Mutating an antibody Fv against a Colletotrichum heterokaryon incompatibility protein

The target is a heterokaryon incompatibility protein from Colletotrichum, or possibly one domain of it: MEASYEYTSLPHSRATRLIRLYSDANKDAPLGCELREVSVDEPLPPYVALSYTWNGEEPSVKLKISASAGDDPAVTRILLITPNYAAALNVLRNSELVRQHELWVDAICINQACKDEKGAQVVMMATIYKEAEDVLIWLGSEWAPKT

The starting Fv, numbered sequentially along each chain, is: VH: EVQLQQSGPELVKPGASVKMSCKASGYTFTYYYMHWVKQKPGQGLEWIGYIDPKTGDTKYNEKFKGKATLTSDKSSSTAYMELSSLTSEDSAVYYCARGLPFRYWGQGTLVTVSA VL: DIVMTQSPATLSVTPGDRVSLSCRASQSVDFELHWYRQKSHESPRLLIKYTNLLSSGIPSRFSGSGSGSDFTLSINSVEPEDVGVYYCQNTFGGSYTFGSGTKLEIK

The predicted pose of the binder on its target:
């Protein structure tokens, strides 16, 4: 049973979300992740911020979001992402980088349907990138470290 | 300030076992894997394995399976490595390092295996 | 296993020289390549992470470049404190293999 993933409200303006991307040896397996709230005012797990310069695509690829405590485990929650983001995540999901780091991706970590949250998170982006262990840029077919 | 404080040098006999420690401070212990690295005198660096302190999950370099055992204790923020069936080939400095990447290293524990 | 080959084994230079240290992987490691320097009787120190990202507190005279299987550490003006052994390390695919090292000496 699939249903759209529904974001819960962030508790305050200095909170954001991080993802832990699941690995899978089968490159055709559906993408999946765990999504959790964090505060930049508390100790942060190591995370890498992802960025890309490619655009124009509509969200169409399914990303499974793991159930939180209290969720019905019979329901799979789905967030749609663009094919470009799906390609980027598929390249990363088996790397040691994502095995040992969480990720920040604006398309996933920000509730894009909520104008108020989106506005607050845009203000936070400088801090989010500053606190990231690294920033990686997706070049359409490969990742590159920020220079 | 992040620090990794390793236990002191060990002088041990062939065939024995030794267990060394790496006490972490200045960060959330369960947020980072702990890696272990071997360096024989005058030689290069050799990765031994890691432990995820959050779950206890480990991964080893095949060369060290059966030789090294990695554990950790969340309550004391301490990672441990035990080396078994010691031979002279195990005489080395052993480092713990917080990964990934290995930005913070312990000072090393010298193990000397001598008859 | 991914084999990391470093060259040269030893590099003797004069202060102020620009130097390049080579690291070659036996297969592509994408961008997951890191550089360390180990001074005598010290623990290794991270210099460059993920091919070209300067680690915090490392002087800007150090830089990294390359991709896939061929990587370079550059020092644009060597200083006497740069003496030590330089190791590359891949972390691709669960490999954590170090190169054999390049010893940098002041002539």

All structures and binding outcomes here are computed predictions, untested by experiment.

The first mutant is light L53H+F92V. In CDR-L2, Leu53 lies against target Pro145 and Lys146, while Phe92 in CDR-L3 has no lasting contact. Predicted binding is improved, and this mutant becomes the template. His53 hydrogen-bonds to target Asp134 and the Ala144 backbone and rests against Leu136 and Lys146. Val92 stays uninvolved, so histidine's polar ring is the likelier cause.

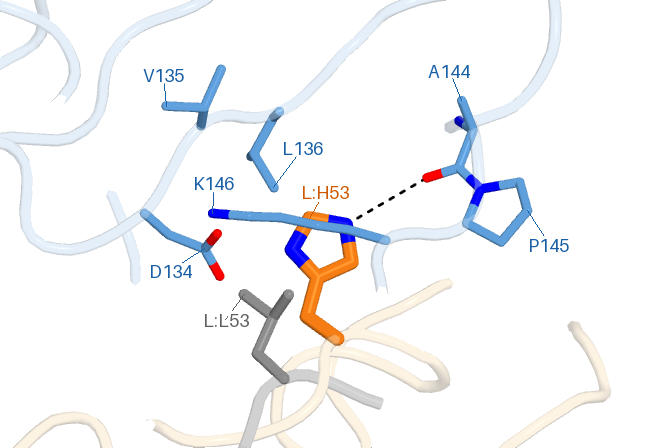
Light L53H, with the old side chain gray, the new one orange, and target residues including Asp134 and Ala144 blue. In every panel, a dashed line is a polar contact in that particular model; the discussion ignores those that don't recur across predictions.

Heavy Y33R replaces a CDR-H1 tyrosine that touches target Arg99 and Gln100. The mutation is expected to enhance affinity and joins the template. Arg33 still touches Gln100 and forms a salt bridge with target Glu96, a charge pairing that probably explains the gain. Nearby, heavy Tyr32 gains a hydrogen bond to target Glu133.

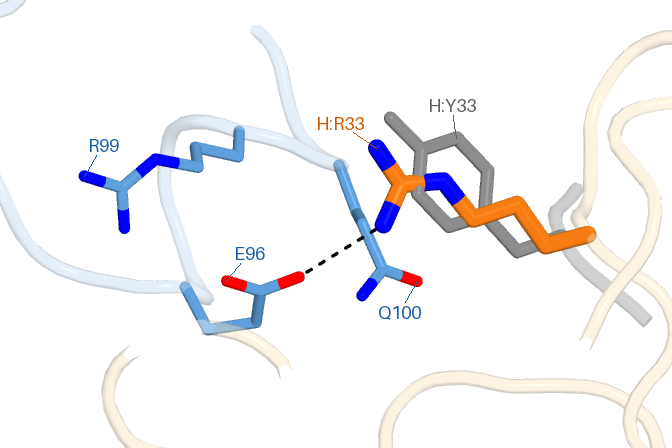
Heavy Y33R with target Glu96, Arg99 and Gln100.

Heavy R33I + light Y96T changes that arginine and a CDR-L3 tyrosine that hydrogen-bonds to target Glu96 and Gln100. The pair underperforms in silico. Ile33 only grazes the target, Thr96 makes no stable contact, and heavy Leu100 loses contacts with target Gln100 and His101. Both replacements seem too short to engage Glu96, though their separate costs are unknown.

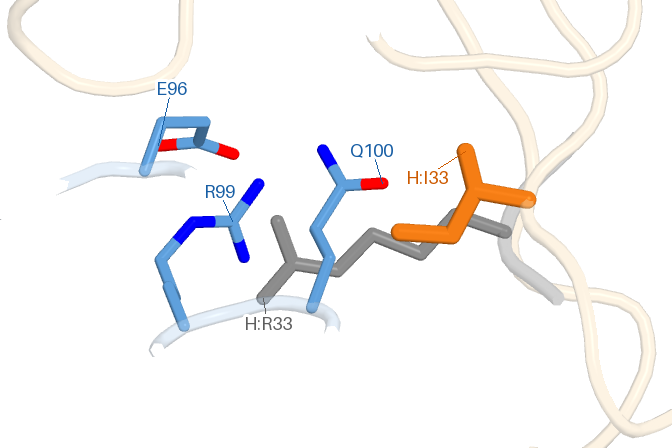
Heavy R33I with target Glu96, Arg99 and Gln100.

Heavy D57E + light H53M alters a CDR-H2 aspartate with no steady partner and the histidine bonded to target Asp134. Predicted binding is much weaker. Glu57 finds no partner either, while Met53 touches target Asp134, Leu136 and Pro145 without a hydrogen bond. Losing that bond is a plausible cause, although the mutations are not separated.

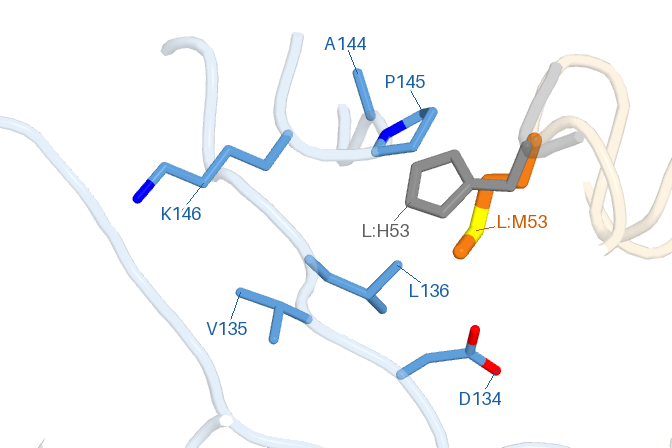
Light H53M with target Asp134, Leu136 and Pro145.

In heavy Y32D + light K49T, the original CDR-H1 tyrosine touches target Pro46 and bonds to Glu133, and the framework lysine forms a salt bridge with target Asp134 and bonds to the Glu133 backbone. The combination is predicted to impair binding severely. Asp32 only brushes Pro46, and Thr49 offers just a hydrogen bond to Asp134. Adding negative charge while removing positive charge probably suits this acidic patch poorly.

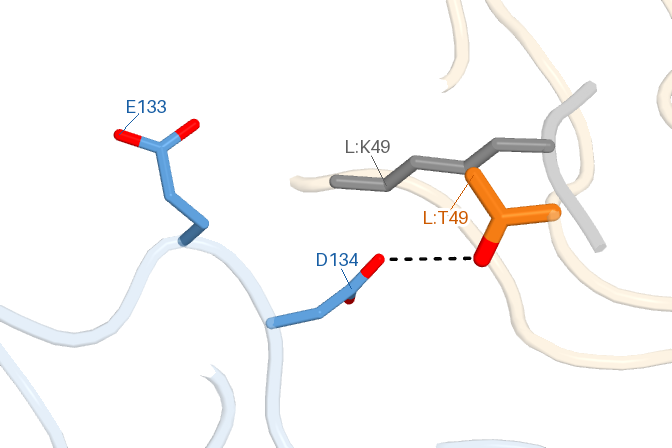
Light K49T with target Glu133 and Asp134.

Light Y50E exchanges a CDR-L2 tyrosine resting on target Leu97 for glutamate. Predicted binding is greatly reduced. Glu50 still reaches Leu97, but light Phe31 no longer does, and light Glu32 and heavy Leu100 also lose contacts. Tyrosine may help position its neighbors in a way a flexible acid cannot.

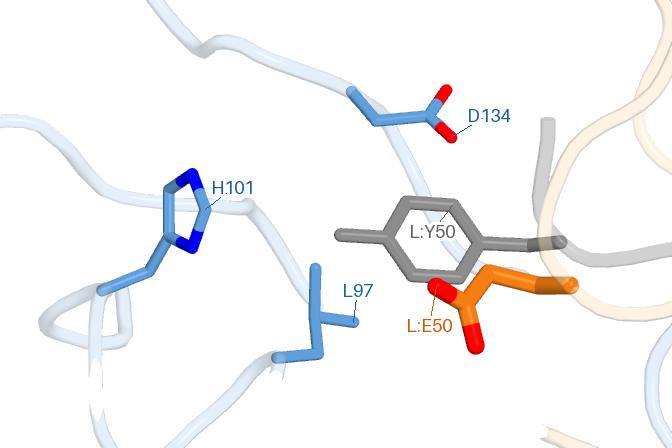
Light Y50E with target Leu97, His101 and Asp134.

Light F31H+Y96N changes Phe31 in CDR-L1, nestled among target Val91, Leu92, Ser95, Leu97 and Trp143, along with the tyrosine bonded to target Glu96 and Gln100. This mutant underperforms badly in silico. The complex cannot be modelled reliably, so its new contacts are unknown. Smaller, more polar side chains may fail to replace the packing of the original rings.

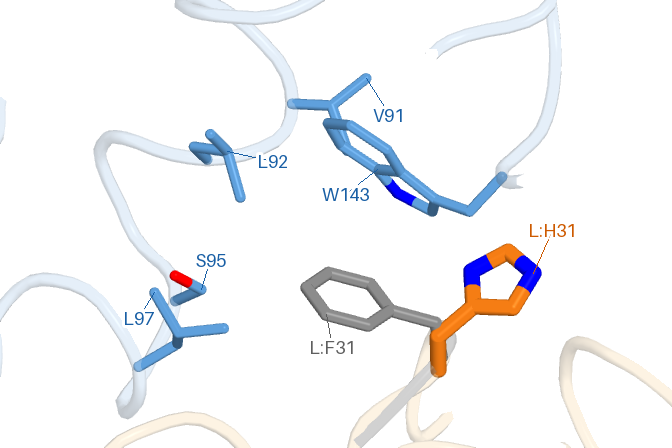
Light F31H overlaid on the template's pose, with target Val91, Leu92, Ser95, Leu97 and Trp143.

Light F31I alone puts a branched aliphatic side chain into the same largely hydrophobic patch. It is expected to reduce affinity. Ile31 retains only target Trp143, and light Glu32 loses its bond to the target Leu97 backbone. Hydrophobicity alone appears insufficient, as phenylalanine's broad ring spans more of the patch.

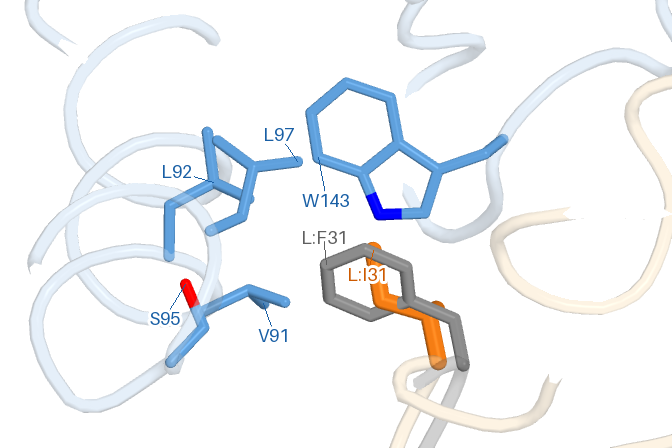
Light F31I with target Val91, Leu92, Ser95, Leu97 and Trp143.

Light G94H adds a side chain to a CDR-L3 glycine whose backbone hydrogen-bonds to target Glu96. Predicted binding is weaker. The bond disappears, and His94 merely skims Glu96. Glycine's small size or backbone freedom may be what lets the loop approach.

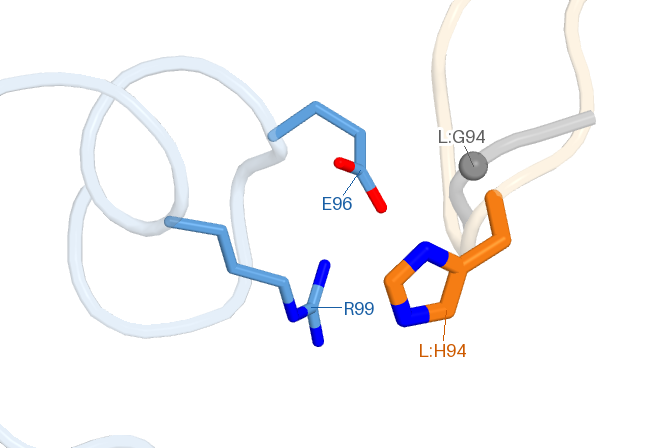
Light G94H with target Glu96 and Arg99.

Light Y96K substitutes lysine for the tyrosine that leans on target Glu96 and bonds to it and Gln100. A large loss of affinity is predicted, and no dependable bound arrangement emerges. Although lysine could in principle pair with Glu96, positive charge seems a poor substitute for a ring here.

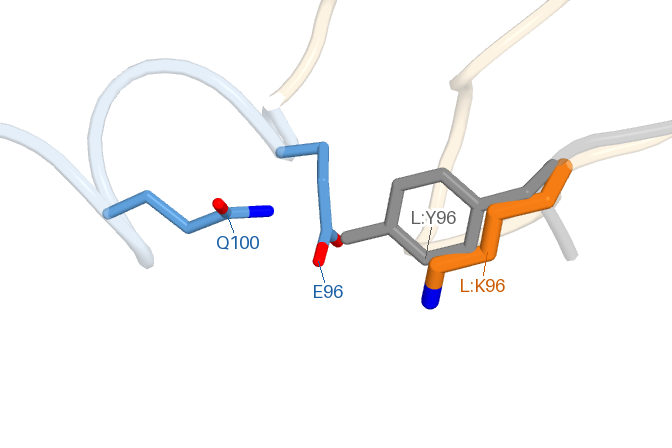
Light Y96K overlaid on the template's pose, with target Glu96 and Gln100.

Light H53L restores the starting leucine in place of the histidine that bonds to target Asp134 and touches Leu136 and Lys146. Predicted binding is sharply reduced. Leu53 contacts target Leu136 and Pro145, but its side chain cannot hydrogen-bond. This reversal isolates position 53 and supports histidine as the source of the first mutant's gain.

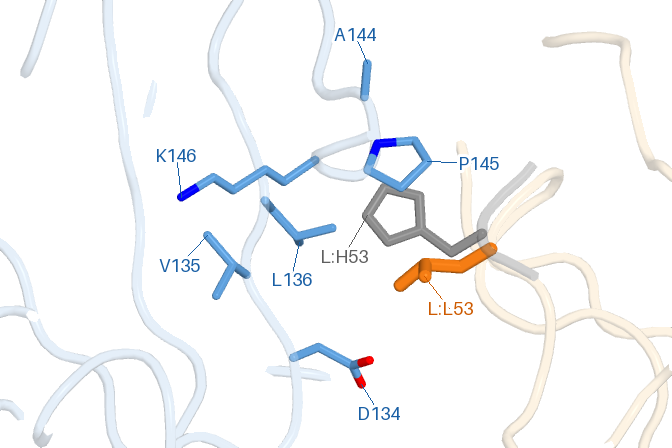
Light H53L with target Asp134, Leu136 and Pro145.

Light Y50F removes only the hydroxyl from the tyrosine beside target Leu97. The change is predicted to impair binding greatly. Phe50 keeps that contact, but light Phe31 and Glu32 lose their hold on Leu97. As with glutamate, the neighbors are disturbed, yet the contacts do not explain why the hydroxyl matters so much.

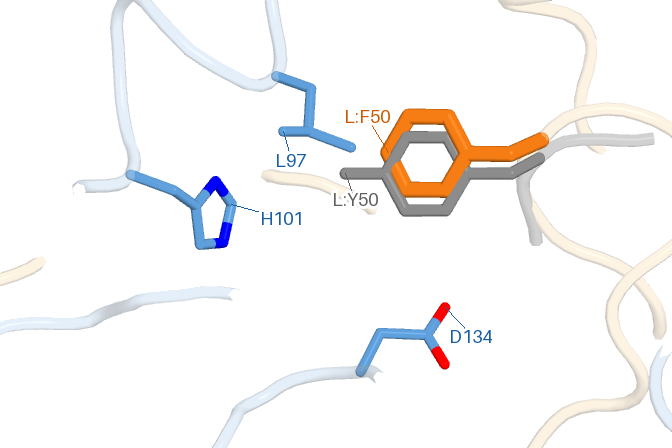
Light Y50F with target Leu97, His101 and Asp134.

Light D30S+Y96F replaces a CDR-L1 aspartate that grazes target Val91 and removes the hydroxyl from the tyrosine bonded to target Glu96 and Gln100. It outperforms the template in silico and takes its place. Ser30 has no persistent contact, and Phe96 lies against Glu96 without the hydrogen bonds. Given the threonine, asparagine and lysine mutants, the ring seems to be what position 96 needs. The contacts do not explain the gain, which could come from either mutation.

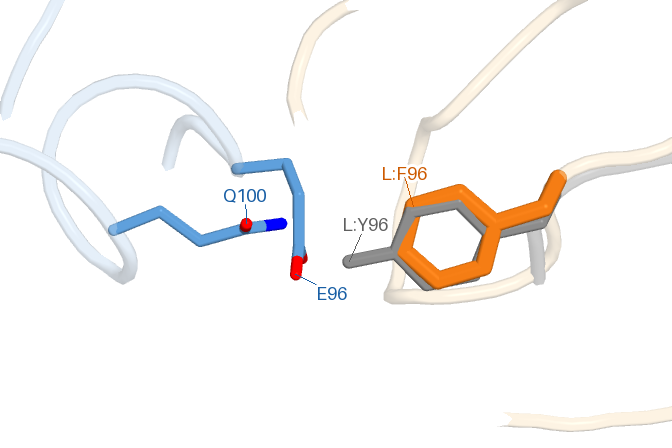
Light Y96F with target Glu96 and Gln100.

Heavy R33H + light H53Y changes the arginine paired with target Glu96 and the histidine bonded to target Asp134 and the Ala144 backbone. Predicted binding is far weaker. His33 hydrogen-bonds to target Gln100, while Tyr53 spreads over target Leu136 and Trp143 through Lys146, bonding to the Ile137 and Ala144 backbones. However, the salt bridge and the Asp134 bond are gone, as are backbone bonds from light Asn52 and Leu54 to target Lys146. The new contacts apparently cannot repay these losses.

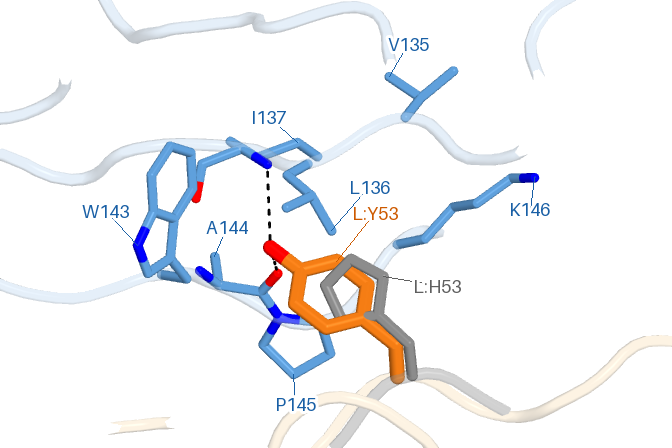
Light H53Y with target Leu136, Ile137 and Trp143 through Lys146.

The best design carries heavy Y33R and light D30S+L53H+F92V+Y96F. Its interface is modelled with confidence, and its predicted binding is far stronger than that of the starting Fv: VH: EVQLQQSGPELVKPGASVKMSCKASGYTFTYYRMHWVKQKPGQGLEWIGYIDPKTGDTKYNEKFKGKATLTSDKSSSTAYMELSSLTSEDSAVYYCARGLPFRYWGQGTLVTVSA VL: DIVMTQSPATLSVTPGDRVSLSCRASQSVSFELHWYRQKSHESPRLLIKYTNHLSSGIPSRFSGSGSGSDFTLSINSVEPEDVGVYYCQNTVGGSFTFGSGTKLEIK

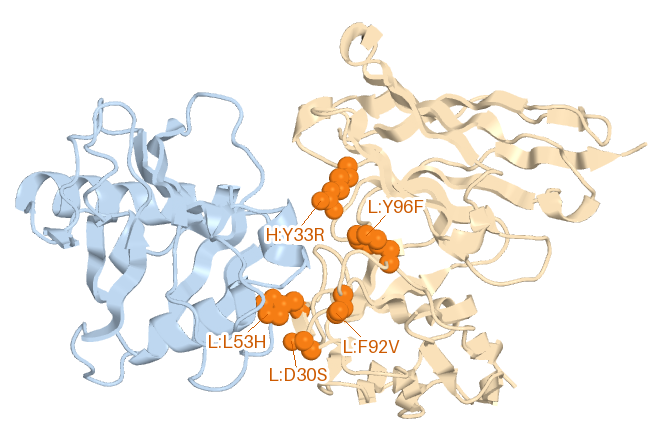
The final complex, with the target pale blue, the Fv pale orange and the mutated side chains as orange spheres.

The predictions favor a binder that complements the target's acidic residues. Around target Glu96, that means arginine at heavy 33 for a salt bridge, glycine at light 94 for a backbone bond, and an aromatic ring at light 96, where the hydroxyl appears dispensable. Around target Glu133 and Asp134, it means histidine at light 53, along with heavy Tyr32 and light Lys49, which are tested only together.

On the hydrophobic surface near target Leu97, the predictions prefer phenylalanine at light 31 and tyrosine, hydroxyl included, at light 50. Heavy Tyr31 and Leu100 and light Glu32, Asn52 and Leu54 also support the modelled interface, though no alternatives are tried. The results argue against replacing the contacting rings with smaller or charged side chains, adding acid near the acidic patch, and trading specific polar bonds for broader contact.